# Fitting a minibinder to ribosomal protein uL11

The surface in question runs from a patch of beta strands, across a short proline-containing loop, to a pair of helices and their neighboring segments. It belongs to large ribosomal subunit protein uL11 from Candidatus Parvarchaeota, and a 94-residue minibinder covers it with its first and third helices. All structures and binding effects here are computed predictions, not measurements.

Target sequence: MKVKVKLIIEGGKATPAPPLGPKITQLGLKSPEVVKKINDATKDYEGLKVPVEIEVDKQTKEYSVKVYSPPTSQLLIKAAKLEKGFGDRKESASISFDMVKEIAKQKLPNSLAKTEQGVINEILGSCVSMGLKVDGKDPREFIKKQG

Starting binder: GSGERLEELKEFAEMVTDYAEELFDAIQDEDEEEARRVIRGLRRLVRRFIRRNGSRALRAMVEEAFEMAINFLEDEEEREELRRYLREVLELFQ

Co-folded model of the target and the binder:
């Protein structure tokens, strides 16, 4: 009775144009309505590719939209640009440790790491790989061992 | 500078994720010809960026984009097919 449609869309910028609109219409749903709900649900991920699942009950036409987390590197780049979004020329890109923690909380439900600290350490590793500093310092200074 | 590197990494991350989406779609559609076309394009992208950037970040971005798509597939055979494609791309990072 229920059908799932899995899509990867640009957050906040889904449109009823092909290929999304026709897929929604084939489910018996109104494309503009569903697109609006997708955009509302993915607003915090504007400009990022976001996995989205639509589950539809074919008899009742009730549906739900589930949003999954974008890749960590995209979240980090977005955060770094917001910190530097004033057009600063700069020596090296940096994000705050508070932002690292916020991203970790976003990632934890879908992460293989079992603790928030584990996810934080993974994110810090990504920062090292990307050449991002954390609070202007080497991200490795923030890594904590399980203890 | 680091601003230019971040913009290049942003471009790469966006393009790799686009390729992962295309590959996800091709696998769901059982369109092997399209999947191979996507992989050829992605390998070309990776080669271009490796020349100008440290490969550690690029490899991680590829892995993240593919894991997003792999975890989103429901069929284990589709997941294994996508993992095989991932390995074809990762060999460029040797």
């Amino acid at each position: 009775m229920k059908v799932k449609v899995k899509l990867i869309i640009e957050g906040g910028k889904a449109t009823p144009a092909p290929p999304l609109g026709p897929k929604i219409t084939q489910l018996g749903l109104k494309s503009p309505e569903v697109v609006k709900k997708i955009n509302d649900a993915t607003k915090d991920y504007e400009g990022l590719k976001v996995p989205v699942e639509i589950e539809v009950d074919k008899q009742t036409k009730e549906y739900s939209v589930k949003v999954y987390s974008p890749p960590t590197s995209q979240l980090l780049i977005k955060a770094a640009k917001l910190e530097k979004g004033f057009g600063d020329r700069k020596e090296s890109a940096s994000i705050s440790f508070d932002m690292v923690k916020e991203i970790a909380k976003q990632k934890l439900p879908n992460s293989l790491a079992k603790t928030e600290q584990g996810v934080i350490n993974e994110i810090l590793g990504s920062c090292v790989s990307m050449g991002l500093k954390v609070d202007g310092k080497d991200p490795r200074e923030f890594i904590k061992k399980q203890g | 500078g680091s601003g230019e590197r971040l913009e290049e990494l942003k471009e790469f991350a966006e393009m790799v994720t686009d390729y992962a989406e295309e590959l996800f779609d091709a696998i769901q559609d059982e369109d092997e010809e399209e999947a191979r076309r996507v992989i050829r394009g992605l390998r070309r992208l990776v080669r271009r960026f490796i020349r100008r950037n440290g490969s550690r970040a690029l490899r991680a971005m590829v892995e993240e984009a593919f894991e997003m798509a792999i975890n989103f597939l429901e069929d284990e055979e589709e997941r294994e097919e996508l993992r095989r494609y991932l390995r074809e791309v990762l060999e460029l990072f040797q």

Each design mutates the reference, meaning the best binder so far. Residues belong to the binder unless marked as the target's.

## The strand patch and central loop

What does R5Y/F72Q do to binding? Arg5 hydrogen-bonds to the backbone of target Ser129, while Phe72 lies against target Lys6, Pro51, Val52, Glu53 and Tyr68.

Prediction: It strengthens binding and becomes the reference. Tyr5 bonds to the target backbone at Met130, and Gln72 at Leu7 and Val52. An amide may suit these exposed strand edges, though either mutation could be responsible.

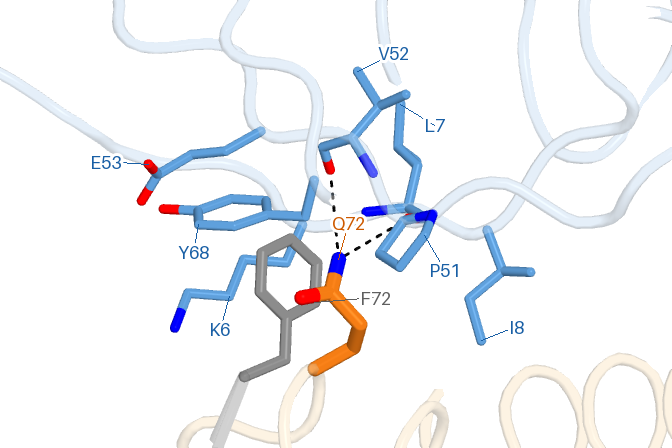
F72Q beside target Leu7, Pro51 and Val52, with the old side chain gray, the new one orange and target residues blue. Here and below, any dashes link polar atoms that lie close in one sampled model; a bond that most other predictions lack is treated as absent in the text.

Is G3N/D25L/M68Y likely to hurt the interaction? Gly3 has no steady partner, Asp25 grazes target Pro19 and Lys23, and Met68 nestles among target Ile8, Lys49, Pro51 and Pro71.

Prediction: Yes, badly. No reliable bound arrangement emerges. A rigid ring may fit poorly where flexible methionine sits.

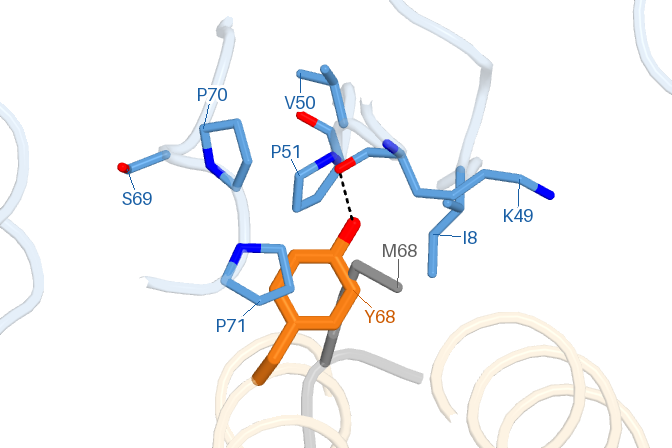
M68Y among target Ile8, Lys49, Pro51 and Pro71.

Does A60Q/M68Y lose or gain affinity? Met68 changes again, now alongside Ala60, which skims target Ser129.

Prediction: It loses affinity. Gln60 hydrogen-bonds to target Ser126 and Ser129, but Tyr68 loses target Lys49 and Pro71, and Gln72 drops a backbone bond. Disturbed strand contacts may outweigh the new bonds.

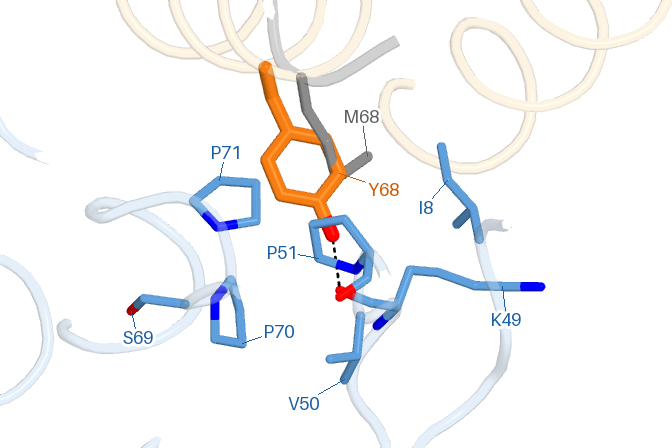
M68Y with target Ile8, Pro51 and Pro71.

Any binding benefit from E4D/E64Y? Glu4 makes no lasting contact, whereas Glu64 touches target Pro71 and bonds to the backbone and side chain of target Ser73.

Prediction: None, it is a major liability. The binder finds no convincing placement, plausibly because tyrosine cannot reproduce the carboxylate's hydrogen bonds.

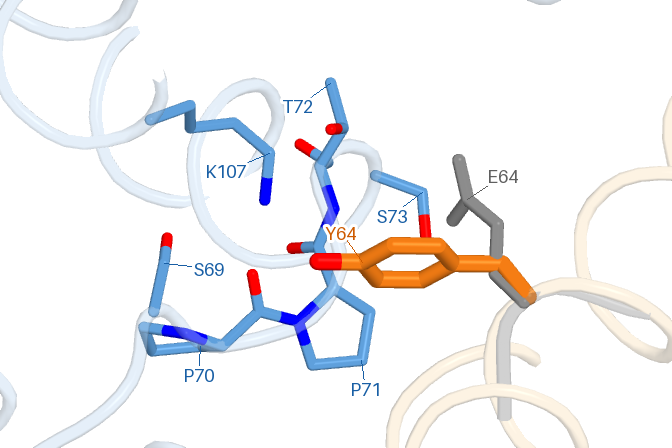
E64Y laid onto the earlier pose, near target Pro71, Thr72 and Ser73.

## Helix 1's tip and helix 3's face

How does E4Y/A69L affect binding? Glu4 has no regular partner, and Ala69 only brushes target Ile8.

Prediction: Binding holds about steady, and the reference stays. Tyr4 grazes target Asp88. Leu69 settles against target Ile8 as Phe24 loses it, perhaps an even trade.

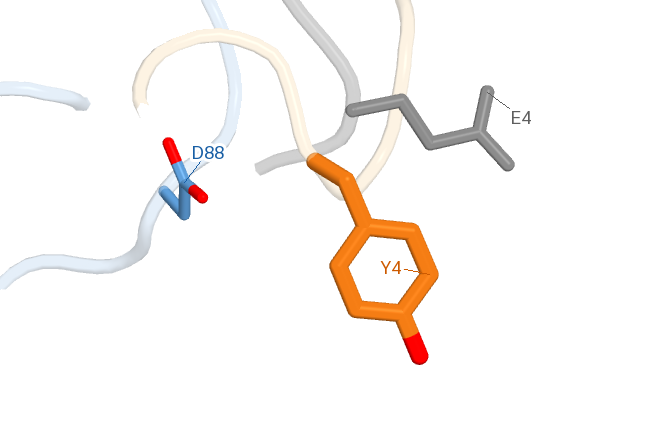
E4Y near target Asp88.

Would G3L/Y5F harm the interaction? Gly3 is unengaged, and Tyr5 bonds to the backbone of target Met130.

Prediction: Yes, it likely does. Leu3 gains backbone bonds with target Arg89 and Glu91, but Phe5 makes no hydrogen bond, suggesting that the tyrosine hydroxyl matters.

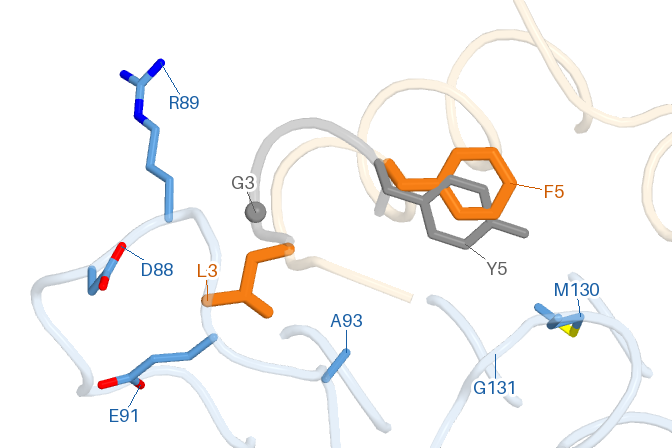
G3L/Y5F with target Arg89, Glu91 and Met130.

Does affinity rise or fall with L6I/L9E? Leu6 rests on target Ile77, Ala80 and Lys81, while Leu9 lightly touches target Ile77 and Met130.

Prediction: It falls sharply, leaving no dependable complex. A charge beside these greasy residues is probably costly, and isoleucine's branching may also fit poorly.

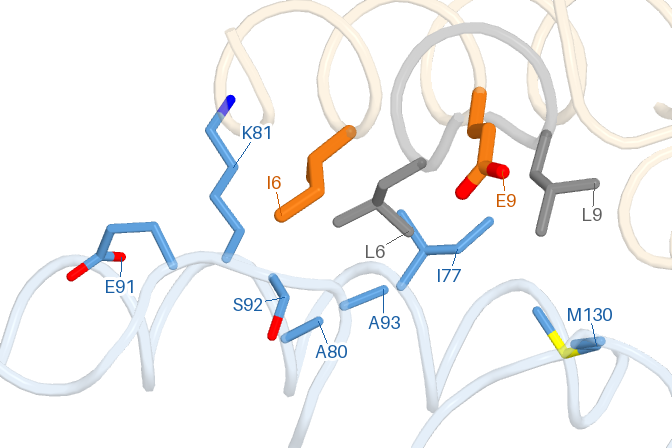
L6I/L9E facing target Ile77, Ala80 and Met130.

Is anything gained from L6A/M68E? Leu6 covers the area around target Ile77, and Met68 the area around target Pro51.

Prediction: No, binding is far weaker, with no clear docking position. Shrinking one hydrophobic anchor and charging another probably undermines both patches.

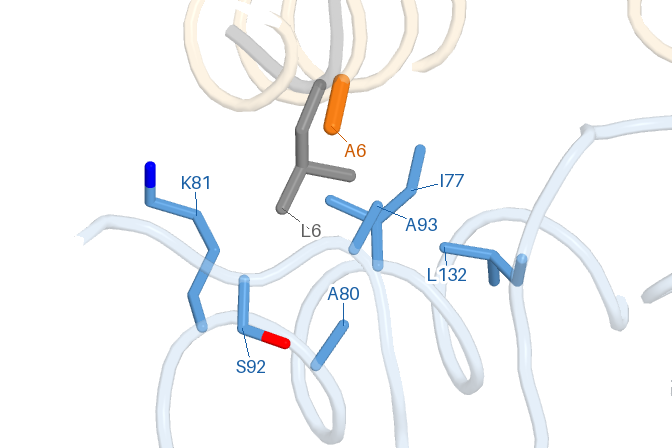
L6A laid onto the earlier pose, beside target Ile77, Ala80 and Lys81.

What happens to binding with E64R/M68F? Glu64 bonds to target Ser73, and both original residues touch target Pro71.

Prediction: It weakens greatly, and the binder cannot be placed with confidence. Arginine's side chain cannot accept glutamate's hydrogen bonds, and a ring at position 68 may add strain.

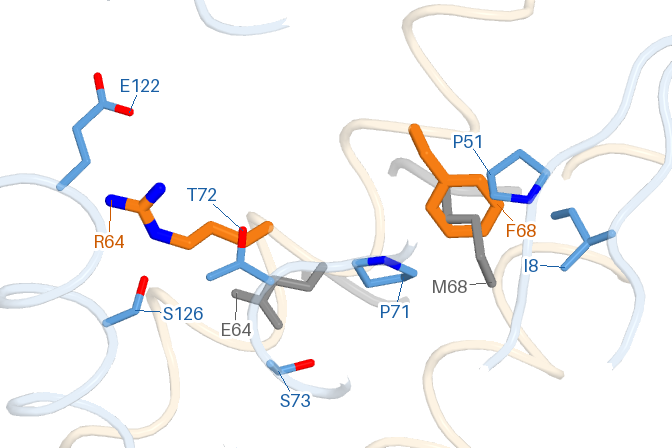
E64R/M68F near target Ile8, Pro51, Pro71 and Ser73.

Is L6F/M61I likely to hurt? Leu6 contacts target Ile77, Ala80 and Lys81, and Met61 leans on target Ser73.

Prediction: No, it should help, and it becomes the reference. Phe6 trades target Lys81 for Leu82, Ala93 and Leu132, while Ile61 scarcely reaches target Ser73. Fuller hydrophobic packing by the ring is a plausible cause, though it is not tested alone.

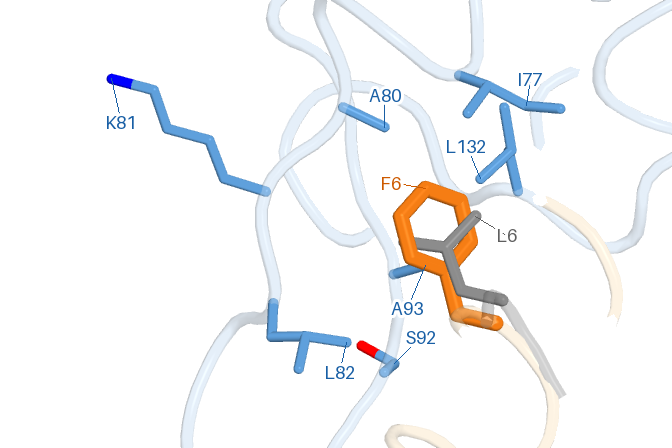
L6F among target Ile77, Leu82, Ala93 and Leu132.

Does R36E/A57P gain or lose affinity? Arg36, on helix 2, has no stable target contact, and Ala57 skims target Ser129 and Met130.

Prediction: It loses affinity. Pro57 rests on target Ser129 and Glu36 remains unengaged, so their contacts do not explain the loss. Proline may strain helix 3.

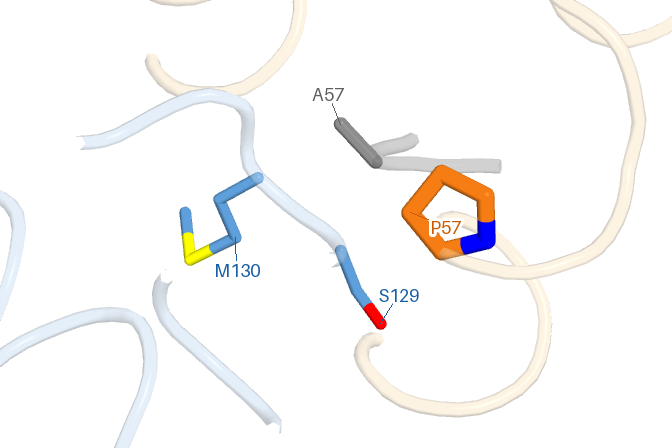
A57P beside target Ser129 and Met130.

Any benefit from G3E/A57K/E64D? Gly3 now grazes target Leu82 and Glu91, Ala57 sits near target Ser129, and Glu64 bonds to target Ser73.

Prediction: Yes, and all three mutations carry forward. Glu3 meets target Leu82, Lys57 makes little contact, and Asp64 keeps the bonds to target Ser73 while adding one to the backbone of target Thr72. The shorter acid may fit this helix start more snugly, though its share is not isolated.

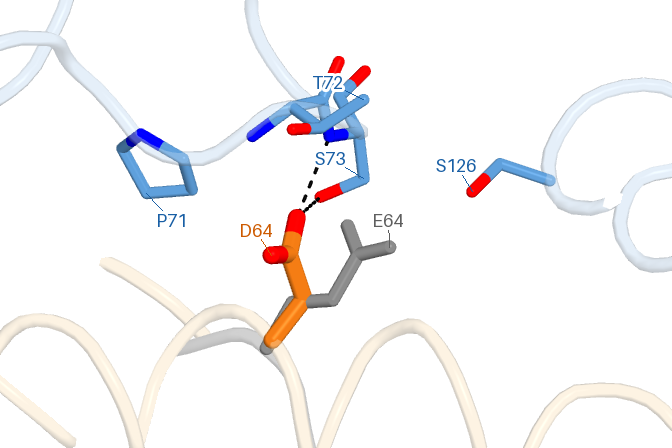
E64D with target Pro71, Thr72 and Ser73.

What does S2Q/F6S do to binding? Ser2 bonds to the backbone of target Glu91, and Phe6 presses against target Ala80 and Ala93.

Prediction: It weakens binding severely. Gln2 only brushes target Ser92 and Ala93, and Ser6 holds nothing steadily. Losing both a bond and a hydrophobic anchor probably loosens this end of helix 1.

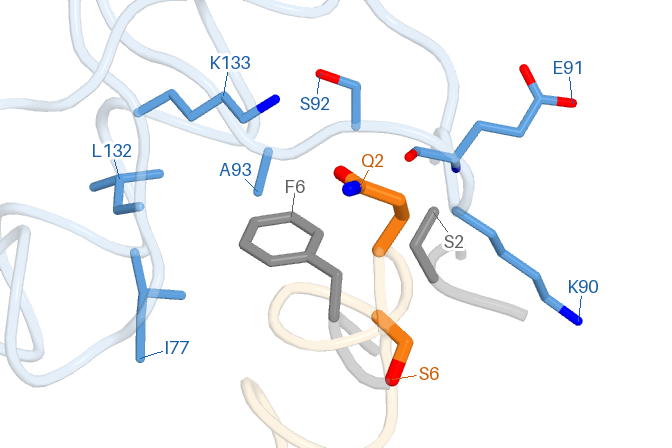
S2Q/F6S near target Ile77, Glu91 and Ala93.

## The middle of the interface and its rims

Would D18S/F24Q hurt the interaction? Asp18 forms a salt bridge with target Lys49, and Phe24 covers target Leu7 and Ile8.

Prediction: Yes, greatly. Neither replacement keeps a steady contact, and the binder shifts, bringing Tyr5 against target Phe86, Asp88 and Arg89. The original pair may hold helix 1 in register.

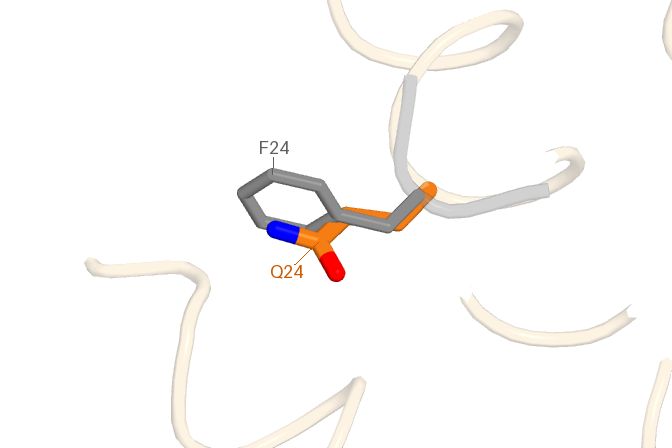
F24Q with the old binder laid onto the new pose and no target residue close enough to draw.

Does D64R/A65I raise or lower affinity? Asp64 bonds to target Thr72 and Ser73, while Ala65 just reaches target Pro71.

Prediction: It lowers affinity drastically, and no trustworthy complex forms. This again suggests a need for an acid at position 64, although Ile65 may contribute.

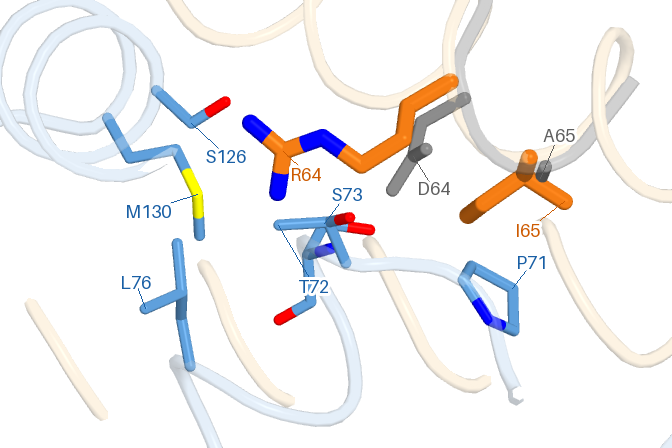
D64R/A65I laid onto the earlier pose, by target Pro71, Thr72 and Ser73.

Does binding benefit from D18Q/D25E? Asp18 pairs with target Lys49, and Asp25 sits at the fringe of target Pro19 and Lys23.

Prediction: No real benefit or harm, so the reference stays. Gln18 hydrogen-bonds to target Lys49, perhaps standing in for the salt bridge, and Glu25 remains peripheral.

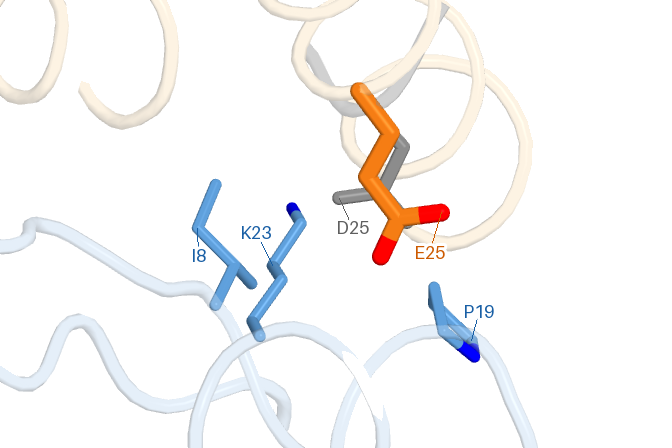
D25E near target Ile8, Pro19 and Lys23.

Is T17G/A65L likely to damage the interaction? Thr17 lies against target Lys49 and Gln74, and Ala65 grazes target Pro71.

Prediction: No, it should help, and it becomes the reference. Leu65 fits against target Pro71 and Gln74, while Gly17 makes only slight contact. Leucine may use room that threonine vacates, so the mutations could work together.

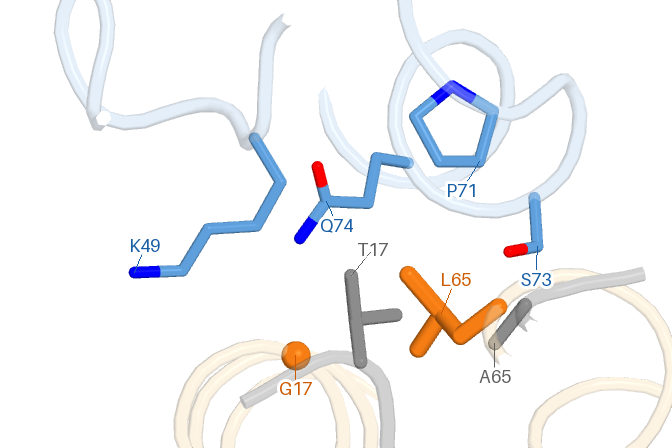
T17G/A65L with target Lys49, Pro71 and Gln74.

Does K57L/E74T lose or gain affinity? Lys57 now stretches along target Ser129, Met130 and Gly131, and Glu74, in a loop, touches target Lys6.

Prediction: It loses affinity. Leu57 keeps only target Met130, while Thr74 still touches target Lys6. Shorter reach at one site or lost charge attraction at the other could explain it.

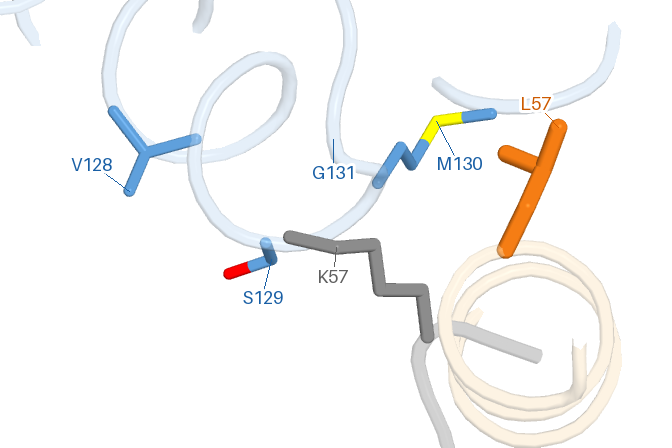
K57L beside target Ser129, Met130 and Gly131.

## What this surface wants

The best design is the T17G/A65L variant, which also inherits G3E/R5Y/L6F/A57K/M61I/E64D/F72Q. It is predicted to bind far better than the start, with a confidently modelled interface.

Final binder: GSEEYFEELKEFAEMVGDYAEELFDAIQDEDEEEARRVIRGLRRLVRRFIRRNGSRKLRAIVEDLFEMAINQLEDEEEREELRRYLREVLELFQ

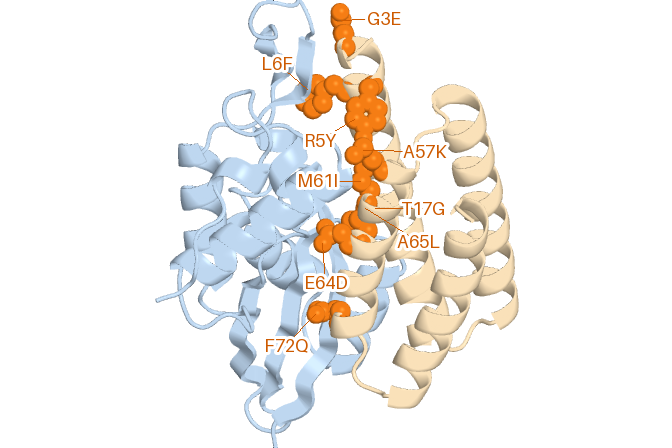
The final complex, with the target pale blue, the binder pale orange and side chains that differ from the start as orange spheres.

Because mutations always arrive in groups, single-position preferences are inferences. At the center, the predictions favor an acid at binder position 64, aspartate in the best design, to bond with target Thr72 and Ser73. Beside it, they favor Leu65 paired with Gly17.

On the target's strands, they favor flexible Met68, hydrophobic Phe24 and the backbone-binding amide of Gln72, plus a partner for target Lys49 at position 18. At the other end, they favor a large hydrophobic Phe6, a nonpolar Leu9, a hydrogen-bonding Tyr5 and a long Lys57.

The predictions argue against arginine or tyrosine at 64, rings or an acid at 68, small residues at 6, an acid at 9, proline or leucine at 57, and stripping the contacts from 18 and 24 together.